Nanobody replacements against a Flavobacteriaceae thiamine-binding domain protein

The target is a thiamine-binding protein domain-containing protein from a Flavobacteriaceae bacterium. The site is mostly helical, with a short stretch of loop, and mixes hydrophobic side chains with polar and charged ones.

Target sequence: MKTSIEITLMPLNDDYKSIIKKFIISLRESNFQILENPLSTQIFGELEPTMLMLIEKINNIFSACDGIMVNLKIVKGNRFHYKPDF

Starting binder, a 124-residue nanobody: QVQLQESGGGLEQAGDSLRLSCAASGLTFSKYIMGWFRQAPGKEREFVAYIFPGGRVTYYTNSVKGRFTISRDNAKNTVYLQMNSLKPEDTAVYYCARGPDYPDLFDLSKIDYWGQGTQVTVSS

This is the structural model for those sequences.
Amino acid sequence: MKTSIEITLMPLNDDYKSIIKKFIISLRESNFQILENPLSTQIFGELEPTMLMLIEKINNIFSACDGIMVNLKIVKGNRFHYKPDF
Amino acid sequence: QVQLQESGGGLEQAGDSLRLSCAASGLTFSKYIMGWFRQAPGKEREFVAYIFPGGRVTYYTNSVKGRFTISRDNAKNTVYLQMNSLKPEDTAVYYCARGPDYPDLFDLSKIDYWGQGTQVTVSS
Repeated sequence: MKTSIEITLMPLNDDYKSIIKKFIISLRESNFQILENPLSTQIFGELEPTMLMLIEKINNIFSACDGIMVNLKIVKGNRFHYKPDF
Repeated sequence: QVQLQESGGGLEQAGDSLRLSCAASGLTFSKYIMGWFRQAPGKEREFVAYIFPGGRVTYYTNSVKGRFTISRDNAKNTVYLQMNSLKPEDTAVYYCARGPDYPDLFDLSKIDYWGQGTQVTVSS
């Protein structure tokens, strides 16, 4: 099942900047299609492989940070190429 | 050159336990998803289990959940499959594999490196 997932990290401590940067870089290396923007990162792929990869990456950041929130928006369908036609 | 060598197969009774090992060489083992697959006589090769590079995330086919445990030792470049509560339907040749990239996790055509296989036979 194709999905589009938006992920945002909300650190509760400014000291986590380098750990968040490593997390974003690791998403780039996952070989999924991704879009990065100033507010969030979007990932496109099959639901199960994408969520398993995200569980791995989230485990890594939760092990390194005491206070961080992960926000996920999960949308059915692959919206990578979506452009408005109006 | 990537090489994968399974060991530990044998003949068991239903309800017994068996542990398979797979020694890997020629790769940076700790970077890769590793998996176990099996092929029963007259059937296609099927997925059994994956273990992710950190060793914390695992994924199993439904028929083995709660009975089989995949694990890895990155220092020894070895992946294991602990098979408990064996059933006759577990009879197969078991293959170790280097898993594909994340997006292709469930596409067996994307697996490039397989072991030679080890036979597991479970009698009733």

Numbering runs sequentially along each chain, without an antibody scheme. The binder's CDR2 loop lies along the target helix that carries L52 and E56, while CDR3 covers target S30 to F32 and the helix around P49. All structures and binding outcomes here are computed estimates, and none has been measured. Each mutant is built on and compared with the baseline, the best design so far.

Binder R56→H replaces a CDR2 arginine that hydrogen-bonds to target N60. In this mutant, predicted binding is enhanced. The histidine keeps that bond, packs against target E56 and N59, and adds a backbone hydrogen bond to E56. Binder V57 gains contacts with target L52 and E56, though binder F106 leaves L52. A compact ring probably lies along the helix better than a long, flexible arginine. H56 enters the baseline.

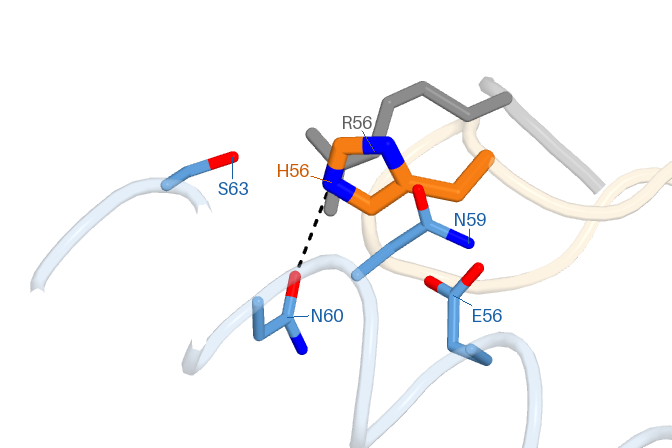
Binder R56→H, with the old side chain gray, the new one orange, and target E56, N59, N60 and S63 blue. Only one of the repeated predictions is pictured each time, with dashes for its possible hydrogen bonds; the discussion ignores those that don't recur across predictions.

Binder P103→N changes a CDR3 proline resting on target loop residues N31 and F32. The mutant's predicted affinity is far lower than the baseline's, and no reliable bound arrangement emerges. Proline may both stiffen CDR3 and offer a nonpolar face to the target loop, which asparagine would do poorly. P103 stays.

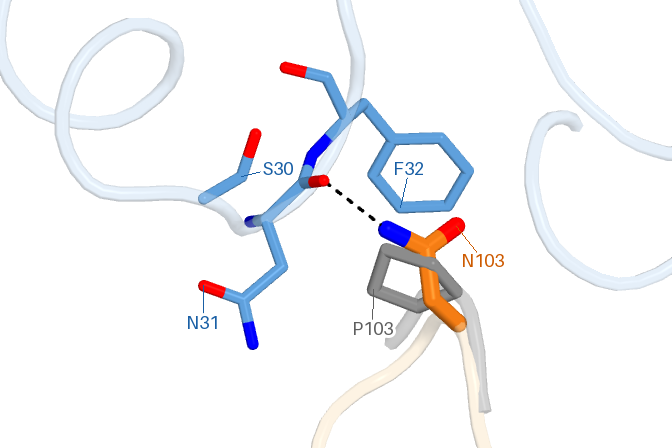
Binder P103→N with target S30, N31 and F32.

Binder F52→I replaces the CDR2 ring that lies against target L52 and E56. Under this replacement, computed affinity goes down sharply, and the binder cannot be placed with confidence. Isoleucine is also hydrophobic, so the position seems to depend on shape or reach as well. The baseline keeps F52.

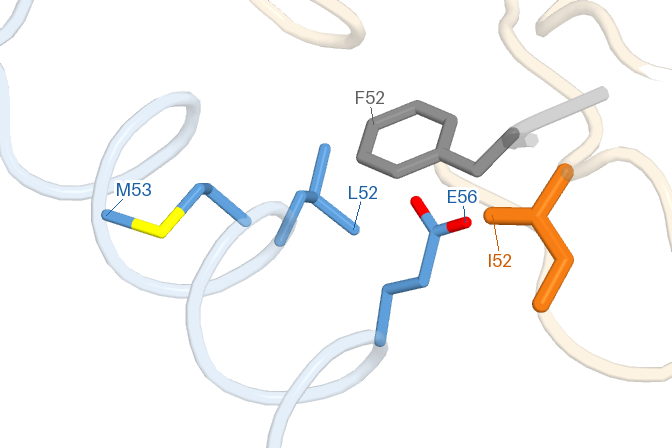
Binder F52→I with target L52, M53 and E56.

Binder G55→I, D101→P and L105→H come together. In CDR2, G55 makes a backbone hydrogen bond to target E56. In CDR3, D101 touches and hydrogen-bonds to target N31, and L105 rests on target P49. If these replacements are made, binding is expected to be far poorer. There is no dependable complex to inspect. Crowding at the glycine, a lost hydrogen bond and weaker hydrophobic packing are all possible causes. None of the three is kept.

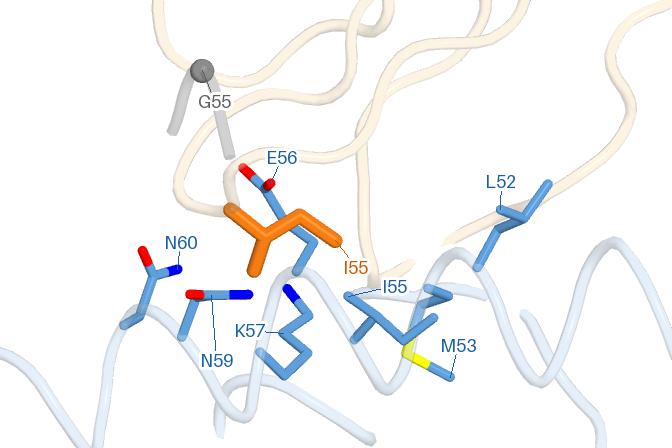
Binder G55→I, laid onto the earlier design's pose, with target residues including I55, E56, N59 and N60.

Binder F52→L puts leucine in place of the ring touching target L52 and E56. With it, the binder's modelled hold on the target loosens greatly, and its position becomes uncertain. This baseline may need the broad surface of phenylalanine to seat CDR2, and F52 remains.

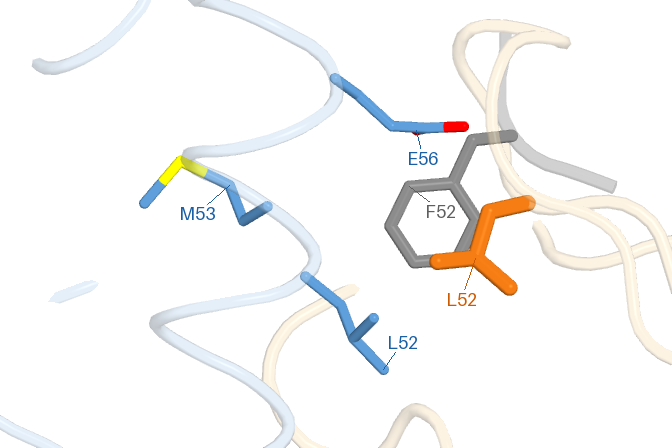
Binder F52→L with target L52, M53 and E56.

Binder P53→N, G54→N and F106→Y span both loops. P53 only grazes target E56, G54 makes a backbone hydrogen bond to it, and F106 lies against target E48 and P49. Engineered into the baseline, the set loosens predicted binding. The asparagines keep the old contacts, and Y106 adds a hydrogen bond to target E48. However, binder H56 trades its bond to target N60 for simple packing, and binder V57 and L105 come away from target L52 and P49, respectively. These losses may outweigh the new bond, though no single replacement can be blamed. The set is dropped.

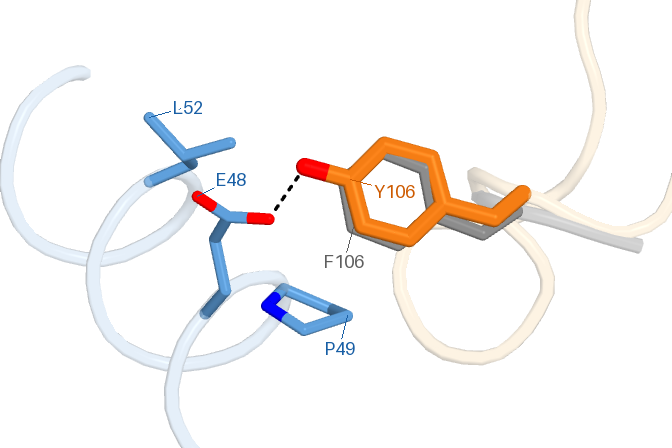
Binder F106→Y with target E48, P49 and L52.

Binder G54→K adds a long, positive side chain where the backbone bonds to target E56. Predicted binding is greatly diminished, and no trustworthy pose is found. Lysine might seem a natural partner for the nearby glutamate, and there are no contacts to explain the result. The baseline stands.

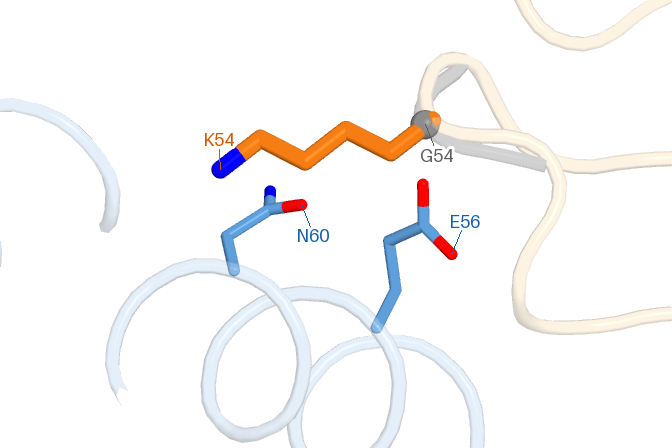
Binder G54→K, laid onto the earlier design's pose, with target E56 and N60.

Binder G54→Q puts a neutral amide at the same glycine beside target E56. Computed affinity is similar to the baseline's. The backbone hydrogen bond persists and nothing is added. There appears to be room for a side chain here, so size alone is unlikely to explain the lysine result. Glutamine is not carried forward.

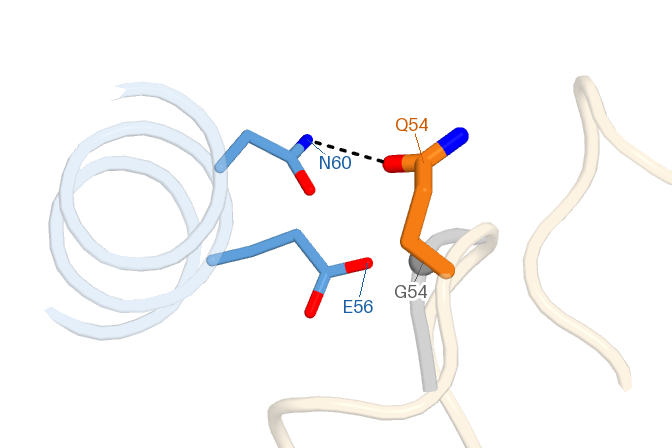
Binder G54→Q with target E56 and N60.

Binder Y59→F, Y102→F and F106→M alter three aromatics. Y59 in CDR2 hydrogen-bonds to target E48 and touches E48 and L52. In CDR3, Y102 sits against target S30, F32 and M53, and F106 against target E48 and P49. Under these replacements, predicted affinity goes down steeply, with no convincing bound structure. Both tyrosine hydroxyls and the ring at binder 106 disappear at once, so their contributions cannot be separated. The baseline is unchanged.

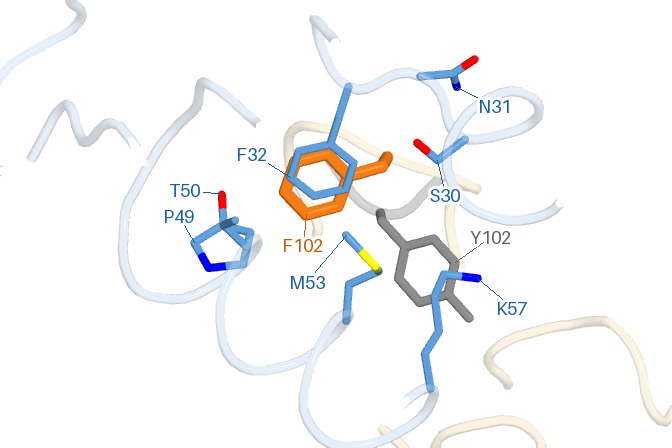
Binder Y102→F with target residues including S30, F32, M53 and K57.

Binder F52→Y, G54→D and Y59→L all fall in CDR2. F52 contacts target L52 and E56, G54 has its backbone bond to target E56, and Y59 meets target E48 and L52. If all three are made, binding is predicted to be much poorer, and the binder's placement is unresolved. A hydroxyl near a hydrophobic patch, an acid near target E56 or a missing ring could each contribute. The mutant is set aside.

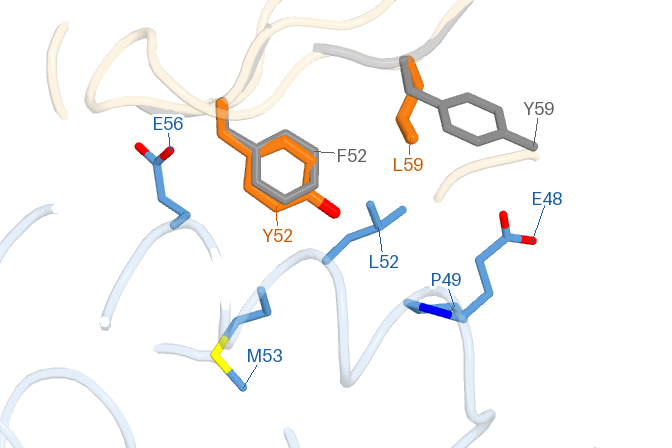
Binder Y59→L and F52→Y, laid onto the earlier design's pose, with target E48, P49, L52, M53 and E56.

Binder P53→D replaces the CDR2 proline that just brushes target E56. With it, the modelled hold on the target tightens. The aspartate forms a salt bridge with target K57. It also sits near the like charge of target E56, and binder V57 loses contact with target L52, but the attraction seems to outweigh these costs. D53 joins H56 in the baseline.

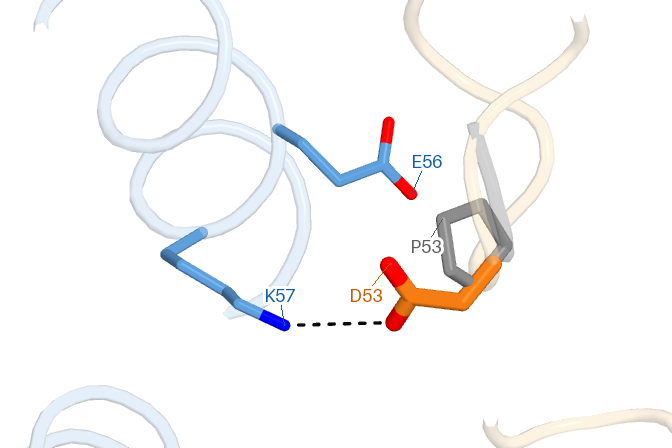
Binder P53→D with target E56 and K57.

Binder G54→L, H56→Y and D104→N are made together. G54 and H56 have backbone bonds to target E56, and H56 also touches target E56 and N59 and hydrogen-bonds to N60. D104 in CDR3 has no consistent target contact. Built into the baseline, the replacements tighten predicted binding. The backbone bonds survive, and L54 now lies against target E56 and N60. Y56 spreads over target E56, N59 and N60, with a hydrogen bond to S63 in place of the one to N60. Wider coverage of the helix is a plausible reason, although no replacement is tested alone. All three enter the baseline.

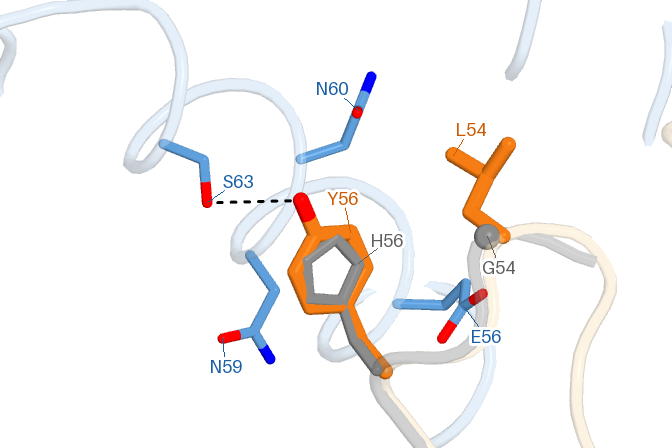
Binder H56→Y and G54→L with target E56, N59, N60 and S63.

Binder F52→L is made on this baseline, where the ring still meets target L52 and E56. Predicted binding is roughly preserved. The leucine keeps both contacts. Binder K31 gains a salt bridge with target E29 and binder Y56 a hydrogen bond to target N60, while binder L105 leaves target P49. The same replacement was very costly earlier, so the remodelled CDR2 may now support a smaller side chain here. With no clear gain, F52 stays.

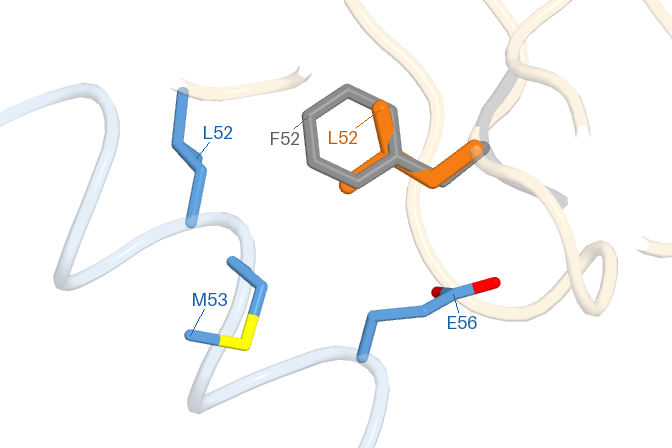
Binder F52→L with target L52, M53 and E56.

Binder F52→I places leucine's isomer at the same contact with target L52 and E56. Computed affinity is far lower than the baseline's. Isoleucine touches target E56 but misses L52, and a hydrogen bond gained between binder Y59 and target E48 does not compensate. Branching close to the backbone probably keeps it from filling the space that phenylalanine or leucine reaches. It is not kept.

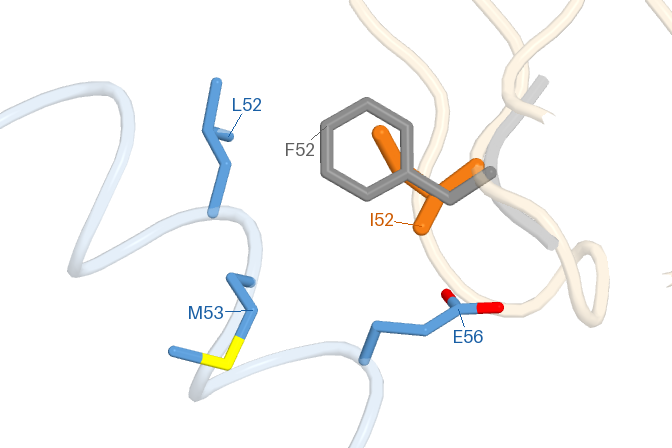
Binder F52→I with target L52, M53 and E56.

Binder G55→D, V57→F and D101→I are combined. G55 and V57 make backbone bonds to target E56, V57 also nestles against target I55 and E56, and D101 bonds to target N31. Under this set, expected affinity falls steeply, and no credible complex is obtained. The larger CDR2 residues may crowd the helix, and an isoleucine side chain cannot hydrogen-bond, but the cause is not isolated. The baseline stands.

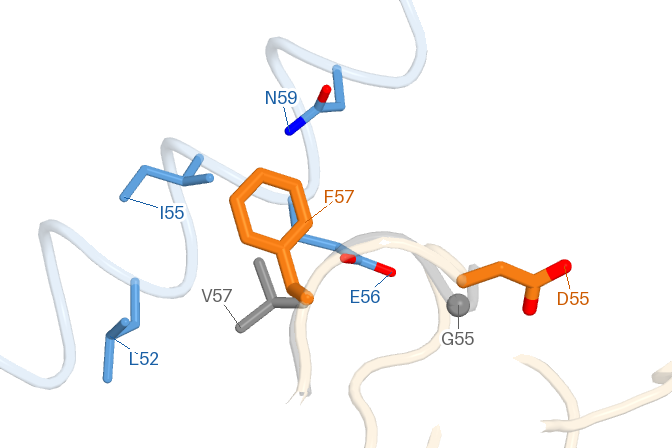
Binder V57→F and G55→D, laid onto the earlier design's pose, with target L52, I55, E56 and N59.

Binder F52→Y adds a hydroxyl to the ring against target L52 and E56. If it is made, binding is predicted to be far poorer. The ring keeps its contacts and binder Y102 gains packing and a hydrogen bond with target K57, but binder L105 and F106 lift away from the target's E48 and P49 patch. Accommodating the hydroxyl seems to shift CDR3. F52 is retained.

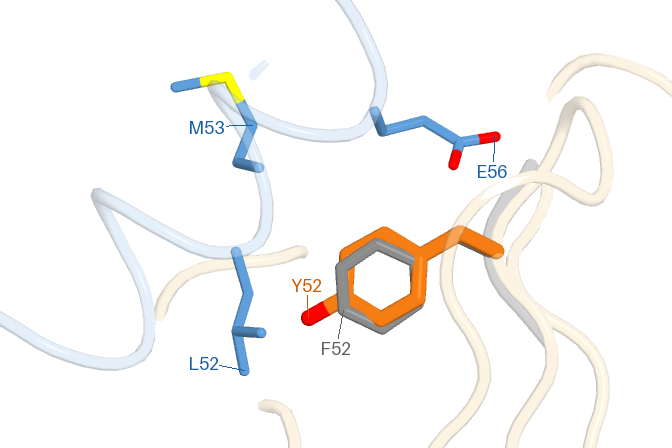
Binder F52→Y with target L52, M53 and E56.

Binder Y102→E puts an acid in place of the CDR3 ring lying on target S30, F32 and M53. With it, the computed hold loosens. Glutamate still touches target F32 and M53 but loses S30, and the salt bridge from binder D53 to target K57 disappears. New contacts from binder F52, V57 and Y59 do not make up the difference. A charge probably suits this largely nonpolar patch less well than a ring does. Y102 stays.

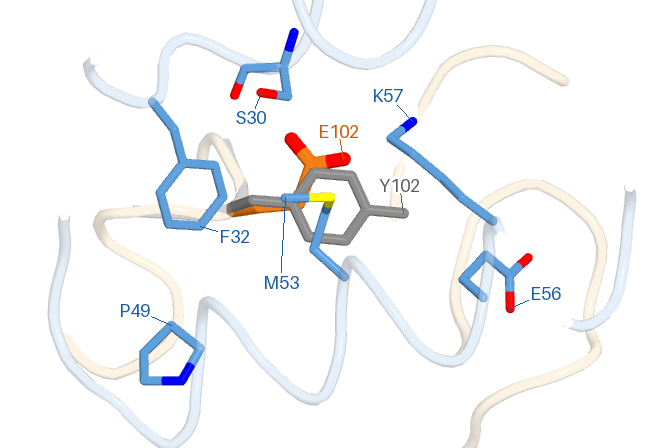
Binder Y102→E with target residues including S30, F32, M53 and K57.

Binder Y59→R changes a CDR2 tyrosine that by now only skims target E48. Engineered into the baseline, it leaves predicted binding about the same. The arginine rests against target L52 and forms no salt bridge with E48, so one modest contact seems to substitute for another. It is not adopted.

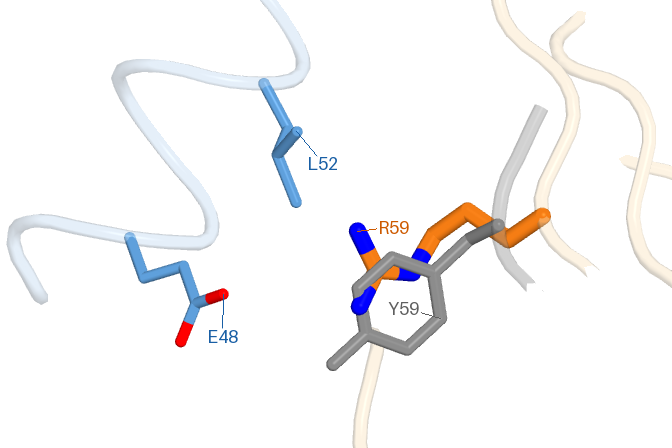
Binder Y59→R with target E48 and L52.

The best design overall carries P53→D, G54→L, R56→Y (by way of histidine) and D104→N. Its predicted binding is far better than that of the starting nanobody, and confidence in its modelled interface is moderate.

Final sequence: QVQLQESGGGLEQAGDSLRLSCAASGLTFSKYIMGWFRQAPGKEREFVAYIFDLGYVTYYTNSVKGRFTISRDNAKNTVYLQMNSLKPEDTAVYYCARGPDYPNLFDLSKIDYWGQGTQVTVSS

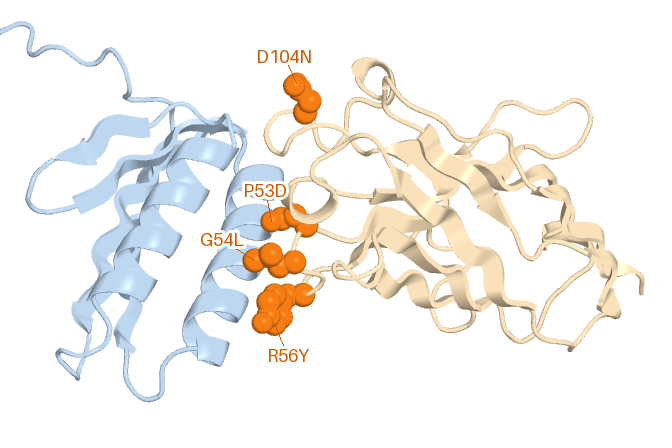
The whole final complex, with the target pale blue, the binder pale orange, and side chains that differ from the start as orange spheres.

The predictions favor a binder whose CDR2 lies closely along the target helix, with backbone hydrogen bonds from binder positions 54 to 57 to target E56. They favor an acid at binder 53 to pair with target K57, and a hydrogen-bonding ring at binder 56 to cover target N59 and N60. Tyrosine there with leucine at binder 54 belongs to the best combination, though their shares and that of N104 are unknown. Phenylalanine is the dependable choice at binder 52, against target L52, and leucine matches it only in the later design. In CDR3, the favored design keeps polar D101 at target N31, aromatic Y102 and rigid P103 around target F32, and hydrophobic L105 and F106 at target P49. Binder 59 appears less demanding, accepting tyrosine or arginine.

The predictions disfavor isoleucine or tyrosine at binder 52, lysine at 54, glutamate at 102 and asparagine at 103. They also lean toward keeping binder G55 and V57 small and leaving D101, L105 and F106 alone, though that evidence comes only from mutants with several replacements.